The target is the methanogenic corrinoid protein MtbC1 from Oceanotoga, or possibly one domain of it.

Target sequence: MINFNTENKKLEKFEQFRDEYIKLIFNNELDRALKFILNLKKMNFSIKDIYLNVFRESLYKIGDMWENNEIDVGDEHYFSESTKIIMSHIFVNEFNHEENQKNIICGTIEGEYHEIGIKMISDLLYAEGFNINYLGTNVPIKSYMRFLNKNNFDAILISVTLKKNLDNLKKLVKSIKKEDNLKKMMVIVGGYPFYEDSNLYKKIGADFFGNDIEDIQFYLKYEKERNLKISLFFI

Starting minibinder sequence: SDDDIDSYSSPLVRRAARIMKEASEDGFGSVLSKSDKKSLLSSVMSQLRAEVLSDPSATDDDLDQIADLFLDFFKDLNEYFYSRR

Computed backbone of the complex, before any changes:
């Protein structure tokens, strides 16, 4: 049974944490911002809660402020880069990783430089035990294909933010689907255009659109275990 | 509304398809949060599991069809949920 009163109080706390985090970054207090985030971890807020309810929500709020001309693009970049620094400290020092056999490749499409969203998903999948090959941003289509042909992957996650990069994404997905040795690999796409059109992933030819980590985790687990039908019998 | 439910030859598969159709018709509109979505998925999975475990005639082909239907249900729920945001 879901406790709405407890959930509302948790959401109110995270809004306060988000606003404090934004304040610290814009006051050029990066060390205090890091300490603030580490204190949340000590208070038993999960890495996932911090990533989604503080970092991601902060980025959404910063995006809104930019659209409303309250800040400029330089402020948005400074905030995003500062947040990536803090995420890197948390990744190195606060993540626990149980090794497993599932292999995931992550990155953005050629021409796409917006990193922080796919990096957050990559970090959270790593925390869940996936073996992550994070290729970063602006990865050429031929480089993806070369990497995929040299290694075995259970899934590829490809992010796109700008609509102008959708043609490159479609080209990559078509190239993957034409390869017989890659047909069993799950192709997951995500990013801002897929929020606007939830059917776009089908037009691209992808297997799933994954703008939320829990949906991605569910899809990855369900598809890989379904041959044994274990998820339908128990747990 | 999916008219294909009656076309499945297995009674178990038809019951599973009905469960998911009713969940989409009655439940999608009530899914306002990620917690609501998780609750609906859990409820459907529990109902499907109960149907499978209570049917001694269930075949591997039945389970494959039900798994395919559930994956489609999950994708449909996601499309519905994110189209409203």
């Amino acid at each position: 049974m879901i406790n709405f009163n407890t959930e509302n109080k948790k959401l109110e706390k995270f809004e306060q944490f988000r606003d404090e985090y934004i304040k610290l970054i814009f006051n050029n207090e990066l060390d205090r911002a890091l300490k603030f985030i580490l204190n949340l971890k000590k208070m038993n807020f999960s890495i996932k809660d911090i990533y989604l309810n503080v970092f991601r929500e902060s980025l959404y709020k910063i995006g809104d402020m930019w659209e409303n001309n309250e800040i400029d693009v330089g402020d948005e970049h400074y905030f995003s880069e500062s947040t990536k620094i803090i995420m890197s400290h948390i990744f190195v020092n606060e993540f626990n990783h149980e090794e497993n056999q599932k292999n995931i490749i992550c990155g953005t499409i050629e021409g796409e430089y917006h990193e922080i969203g796919i990096k957050m998903i990559s970090d959270l999948l790593y925390a869940e035990g996936f073996n992550i090959n994070y290729l970063g941003t602006n990865v050429p289509i031929k480089s993806y294909m070369r990497f995929l042909n040299k290694n075995n992957f259970d899934a590829i996650l490809i992010s796109v933010t700008l609509k102008k990069n959708l043609d490159n994404l479609k080209k990559l997905v078509k190239s993957i689907k034409k390869e017989d040795n890659l047909k069993k690999m799950m192709v997951i796409v995500g990013g801002y255009p897929f929020y606007e059109d939830s059917n776009l992933y089908k037009k691209i030819g992808a297997d799933f659109f994954g703008n939320d980590i829990e949906d991605i985790q569910f899809y990855l687990k369900y598809e890989k275990e379904r041959n044994l039908k274990i998820s339908l019998f128990f747990i | 509304s999916d008219d294909d439910i009656d076309s499945y030859s297995s009674p178990l598969v038809r019951r599973a398809a009905r469960i998911m159709k009713e969940a989409s018709e009655d439940g999608f509109g009530s899914v306002l949060s990620k917690s609501d979505k998780k609750s609906l998925l859990s409820s459907v999975m529990s109902q499907l599991r109960a149907e499978v475990l209570s049917d001694p005639s269930a075949t591997d082909d039945d389970l494959d069809q039900i798994a395919d239907l559930f994956l489609d249900f999950f994708k449909d729920l996601n499309e519905y949920f994110y189209s409203r945001r």

Every structure and every effect on binding described here comes from computation rather than experiment.

## Candidate 1

Three replacements go into the binder's helix 4: A to G at position 67, N to T at position 78 and E to S at position 79. On the target, A67 touches R226 and hydrogen-bonds to Y222 through its backbone, while N78 rests on F209. E79 bonds with target S198 and Y201 and forms a salt bridge with K202.

Together they render the binder more potent in predicted binding, and this becomes the running best. G67 keeps the backbone bond, T78 lies against target F208 and D215, and S79 bonds to the backbone of S198. Binder D76 takes over the bridge to K202. Shorter side chains may let the helix settle more comfortably, though no single replacement can be credited.

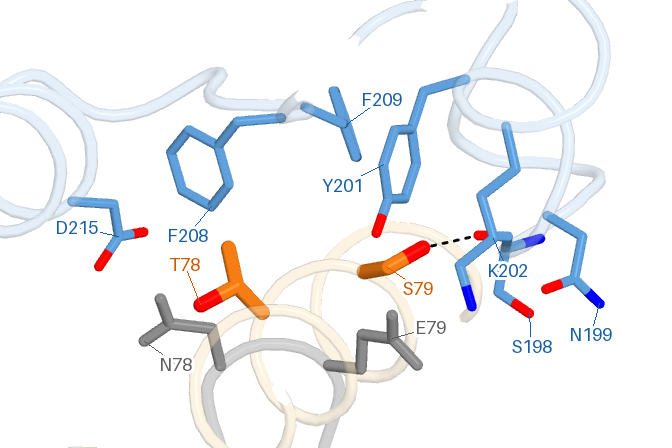
E to S at position 79 and N to T at position 78 near target S198, K202, F208 and D215, with old side chains gray, new ones orange and target residues blue. Only one of the repeated predictions is pictured each time, with dashes for its possible hydrogen bonds; the discussion ignores those that don't recur across predictions.

## Candidate 2

The replacements are R to S at position 49 and L to E at position 53, both in helix 3, and R to Q at position 85, in the tail. R49 packs against target L232 and bonds to its backbone; the other two have no steady partner.

For this trio, predicted binding improves, and all three are carried forward. S49 and E53 only graze target L228 and K229, respectively, while Q85 rests on Y195. A more negative binder surface may suit the positive K229, but the light contacts leave the cause uncertain.

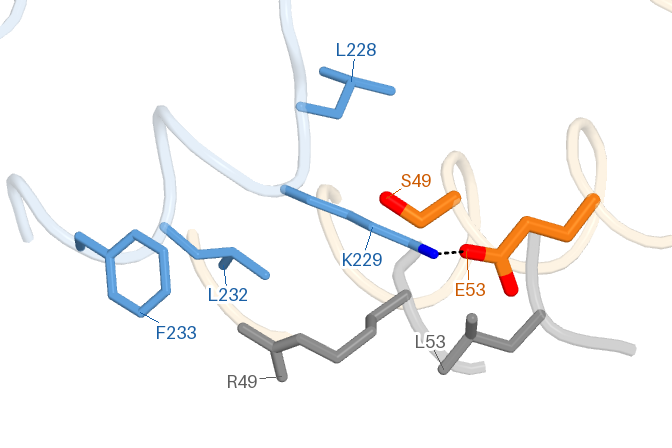
R to S at position 49 and L to E at position 53, with target L228, K229, L232 and F233.

## Candidate 3

This candidate combines L to K at position 71, T to Y at position 78 and Y to V at position 82. L71 lies on target Y219 and Y222, and T78 on F208 and D215. Y82 packs against target Y195 and F209 and hydrogen-bonds to D215.

Relative to the running best, the predicted interaction is far weaker, and the set is dropped. No reliable pose emerges, so there are no new contacts to read. Charge among aromatic rings, crowding at 78 and the missing ring at 82 are all plausible causes.

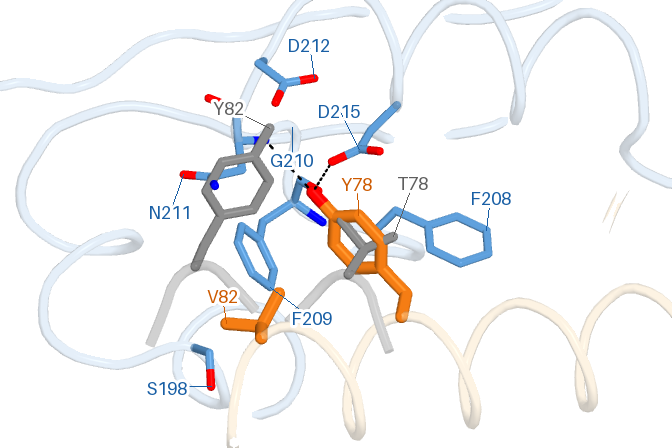
T to Y at position 78 and Y to V at position 82, with target F208, F209 and D215.

## Candidate 4

Here the binder takes K to S at position 38, T to D at position 78 and Y to D at position 82. K38, in helix 3, forms a salt bridge with target E214 and touches I235. T78 and Y82 both contact target D215 and the neighbouring aromatic patch.

If these are made, the binder is expected to bind far worse, so the running best stands. The complex cannot be modelled with confidence. Two new carboxylates near target D215 would probably repel it, and serine cannot replace lysine's salt bridge.

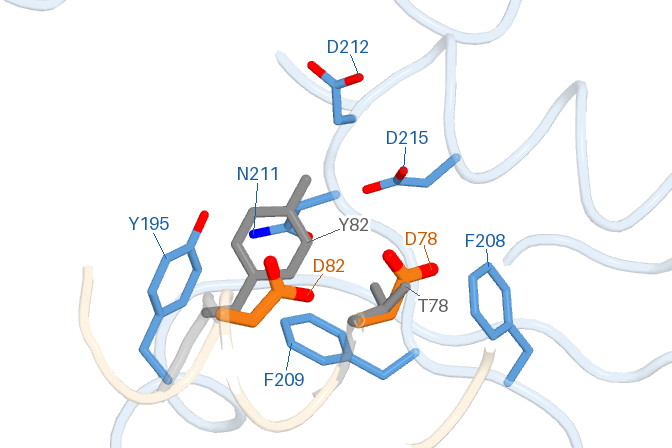
Y to D at position 82 and T to D at position 78, laid onto the earlier design's pose near target Y195, F208, F209 and D215.

## Candidate 5

The pair is L to R at position 71 and Y to R at position 82. Both original residues lie on target rings, L71 on Y219 and Y222, and Y82 on Y195 and F209.

The pair is likely a large setback for predicted binding and is not kept. Its placement on the target is uncertain. Arginine can stack on rings and could in principle pair with target D215, but the cost of burying its charge may outweigh that at either site.

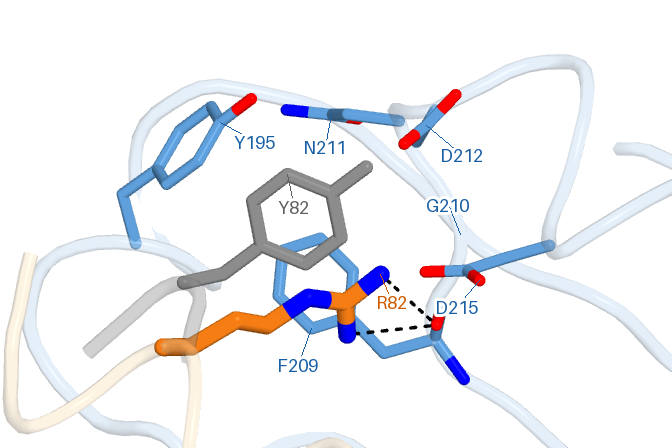
Y to R at position 82, with target Y195, F209, D212 and D215.

## Candidate 6

Next come L to F at position 71, K to I at position 75 and Q to M at position 85. L71 touches target Y219 and Y222, and Q85 touches Y195. K75 lies along target F208 and Y219 and hydrogen-bonds to the backbone of D207.

In predicted binding, the advantage goes to the running best by a wide margin, and it stays. The variant has no dependable pose. Phenylalanine may be too bulky at 71, and isoleucine cannot make lysine's side-chain hydrogen bond. Adding hydrophobic residues does not by itself appear to help.

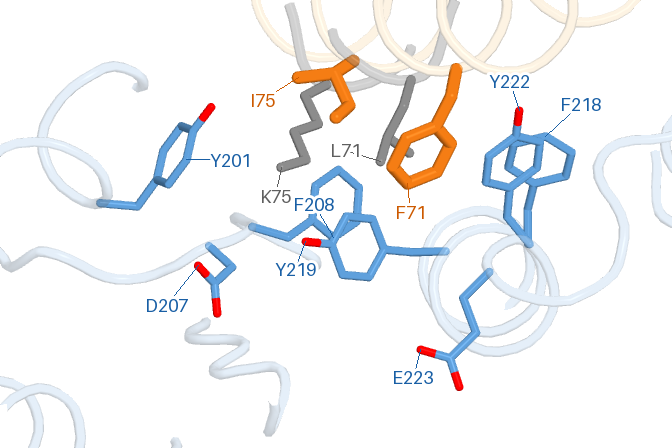
L to F at position 71 and K to I at position 75, with target D207, F208, Y219 and Y222.

## Candidate 7

The only replacement is L to I at position 71, where leucine packs against target Y219 and Y222.

It renders the binder more potent at binding the target in the model, and I71 joins the running best. Isoleucine keeps both tyrosines and also reaches target E223, although binder G67 loses its backbone bond to Y222. These two side chains are isomers that differ in where they branch, so the gain probably reflects shape.

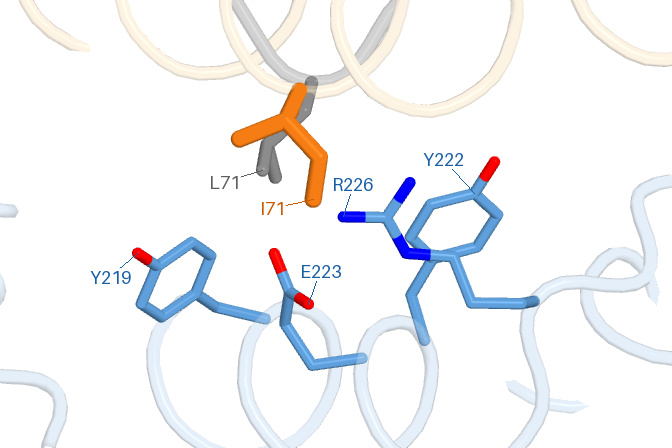
L to I at position 71, with target Y219, Y222, E223 and R226.

## Candidate 8

This set is S to K at position 42, E to H at position 53 and T to I at position 78. S42, in helix 3, brushes target L232 and I235. E53 now forms a salt bridge with target K229, and T78 rests on F208 and D215.

With these changes, computed binding worsens, and none is retained. K42 finds no steady partner, H53 trades the salt bridge for packing and a bond to the backbone of K229, and I78 adds target F209. Binder M45 loses contact with target L228, S231 and I235. The lost charge pair and looser packing along helix 3 may outweigh anything gained at 78.

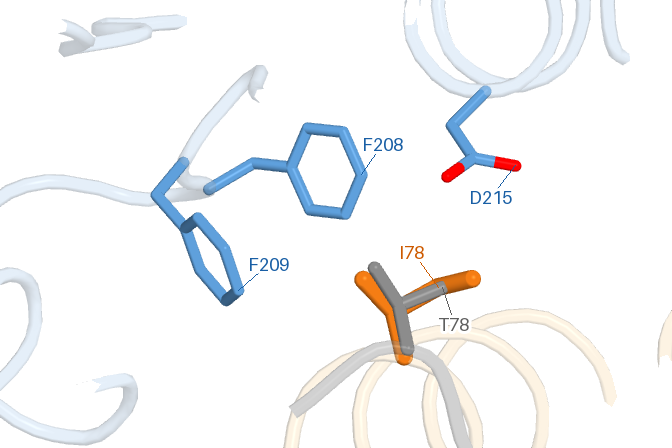
T to I at position 78, with target F208, F209 and D215.

## Candidate 9

Position 78 now changes alone, from T to S. This removes a methyl group from the residue lying against target F208 and D215.

Relative to the running best, the modelled interaction becomes weaker, so T78 stays. Serine still touches F208 and even hydrogen-bonds to D215, but binder M45 and F70 lose target I235 and L228, respectively. Threonine's methyl probably helps seat the helix, and a new hydrogen bond need not repay lost packing.

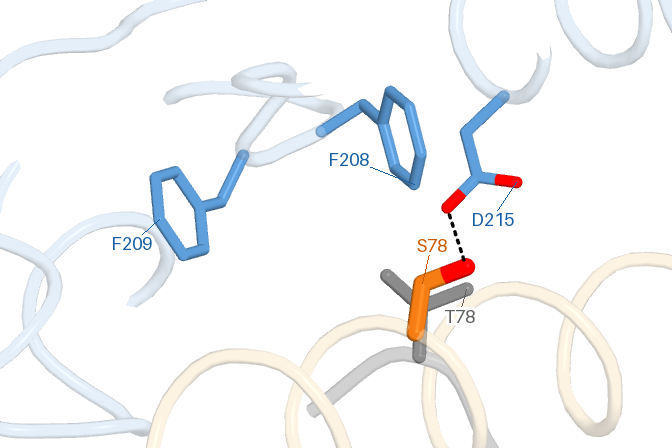
T to S at position 78, with target F208, F209 and D215.

## Candidate 10

The replacements are L to K at position 32 and F to V at position 70. L32 sits in a loop with no steady target contact, while F70, in helix 4, packs against target F218, Y222 and L228.

If both are made, the binder is predicted to bind better, and this is the new running best. K32 likewise has no partner, and V70 touches only Y222. However, binder L41 gains target F218 and L232, and M45 gains Y222 while giving up S231 and L232. The smaller valine may make room for helix 3 to pack, though a contribution from K32 cannot be excluded.

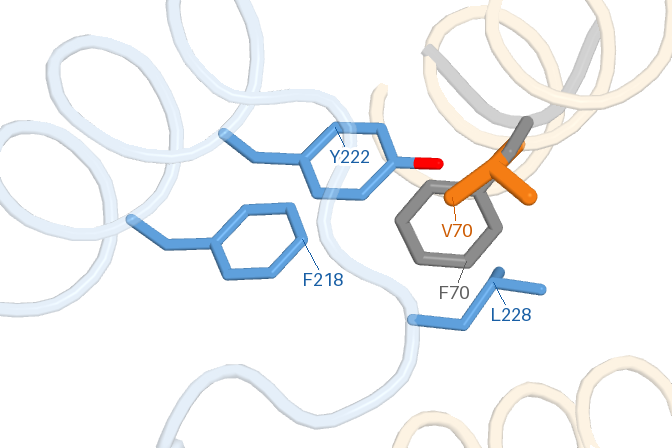
F to V at position 70, with target F218, Y222 and L228.

## Candidate 11

The replacement is I to Q at position 71, where isoleucine contacts target Y219, Y222 and E223.

By prediction this is a major setback, and I71 remains. Glutamine holds only Y222, and binder L41, S49 and D64 also lose contacts, despite a new salt bridge from binder D68 to target K224. A flexible polar side chain seems a poor match for the tyrosine pair, consistent with the earlier lysine and arginine candidates.

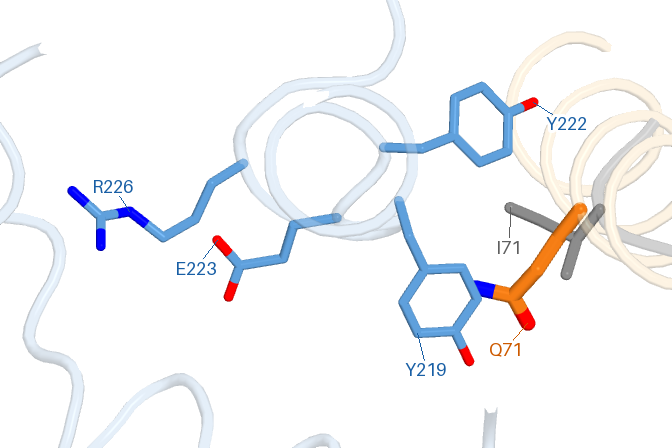
I to Q at position 71, with target Y219, Y222, E223 and R226.

## Candidate 12

This candidate makes V to Y at position 70, where valine rests on target Y222.

Against the running best, the variant is at a large disadvantage in computed binding and is set aside. Y70 reaches F218 as well as Y222, but the pose shifts, binder L41 and M45 both lose F218, and L41 loses L232. The ring appears to compete with helix 3 for the same surface, which also fits the gain when F70 was replaced.

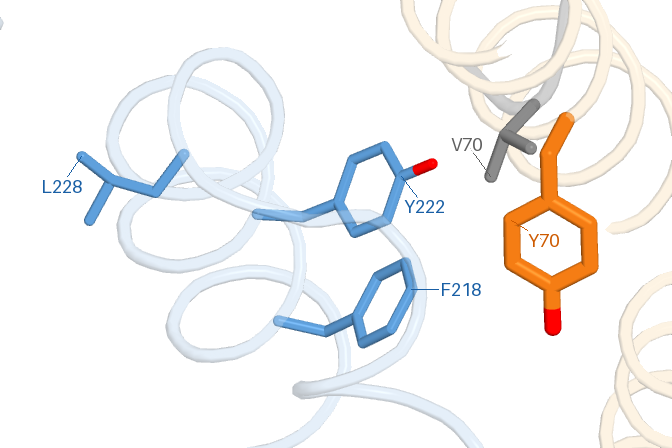
V to Y at position 70, with target F218, Y222 and L228.

## Candidate 13

The changes are V to F at position 52, D to E at position 64 and V to S at position 70. V52, in helix 3, only skims target L228. D64, in helix 4, bonds through its backbone to target R226, and V70 touches Y222.

They render the binder far less potent in the prediction and are discarded. F52 still only skims L228, E64 has no steady contact, and S70 hydrogen-bonds to Y222. Binder M45 loses target F218 and L228. Position 70 may need nonpolar character as well as small size, but the other replacements could share the blame.

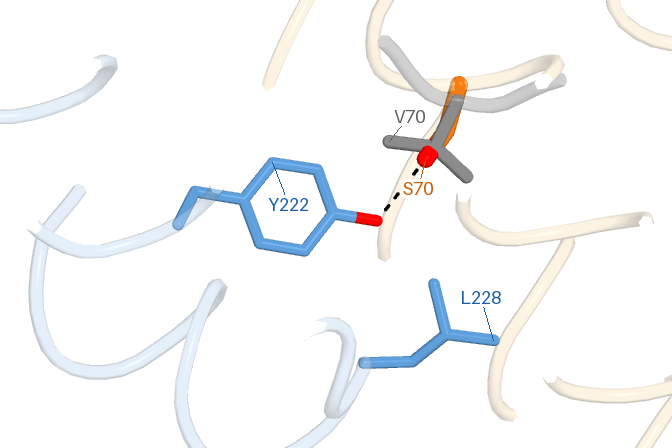
V to S at position 70, with target Y222 and L228.

## Candidate 14

Helix 3 receives K to R at position 34, K to Q at position 37 and L to G at position 48. K34 forms a salt bridge with target D212, close to the like-charged R56. K37 pairs with target D215, and L48 packs against L228.

Here predicted binding worsens sharply, leaving the running best unchanged. R34 bridges both D212 and D215, but Q37 and G48 scarcely reach the old partners. Arginine's extra bridge apparently cannot offset the combined losses, and glycine may also destabilize the helix.

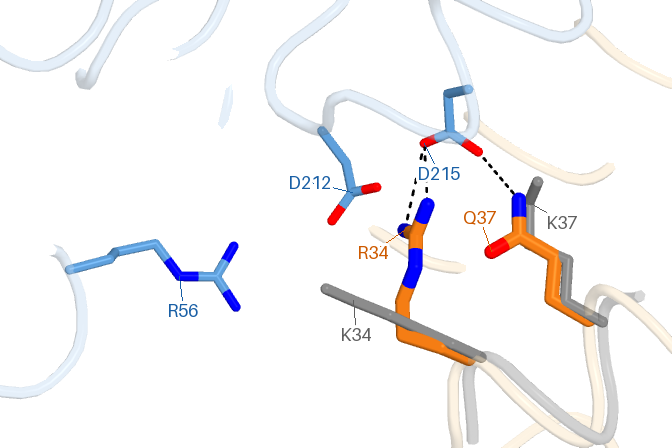
K to R at position 34 and K to Q at position 37, with target R56, D212 and D215.

## Candidate 15

The replacements are K to I at position 38, D to E at position 64 and F to I at position 74. K38 pairs with target E214 and touches F233, and D64 bonds to R226. F74, in helix 4, packs against target F208, D215 and F218.

Relative to the running best, the computed interaction is much weaker, and the set is rejected. No trustworthy pose is found. Losing the ring at 74 or the charge at 38 could explain this, but neither is tested alone.

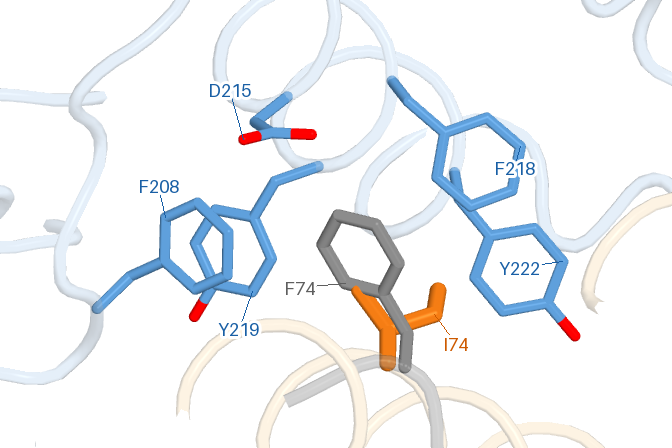
F to I at position 74, with target F208, D215, F218, Y219 and Y222.

## The resulting design

The best design overall is candidate 10, which also carries the replacements from candidates 1, 2 and 7. It is predicted to bind far better than the starting design, with a confidently modelled interface.

Final sequence: SDDDIDSYSSPLVRRAARIMKEASEDGFGSVKSKSDKKSLLSSVMSQLSAEVESDPSATDDDLDQIGDLVIDFFKDLTSYFYSRQ

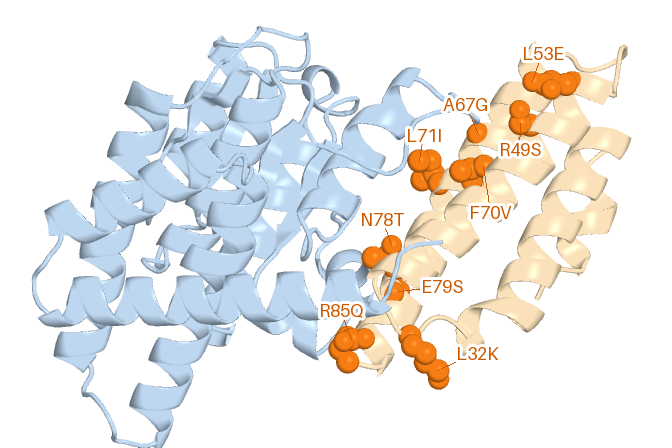
The whole final complex, with the target pale blue, the binder pale orange and side chains that differ from the start as orange spheres.

The predictions favor a binder whose helix 4 fits the target's aromatic residues closely. Single replacements give the firmest evidence: isoleucine at 71 against Y219 and Y222, small nonpolar valine at 70 beside Y222, and threonine at 78 against F208. Grouped replacements support, less directly, keeping the binder's rings at 74 and 82, which cover target F208, F218, Y195 and F209.

In helix 3, the favored model has nonpolar L41, M45 and L48 covering target F218, Y222, L228 and L232. Around this core, binder K34, K37 and K38 pair with target D212, D215 and E214, while binder E53 and D68 pair with target K229 and R226. Binder K75 and S79 bond to the target backbone at D207 and S198.

The predictions argue against polar or charged residues at 71, a large ring at 70 and, more tentatively, acidic residues near target D215 or removal of the helix 3 lysines. They also discourage gaining a local hydrogen bond or salt bridge at the expense of the surrounding packing.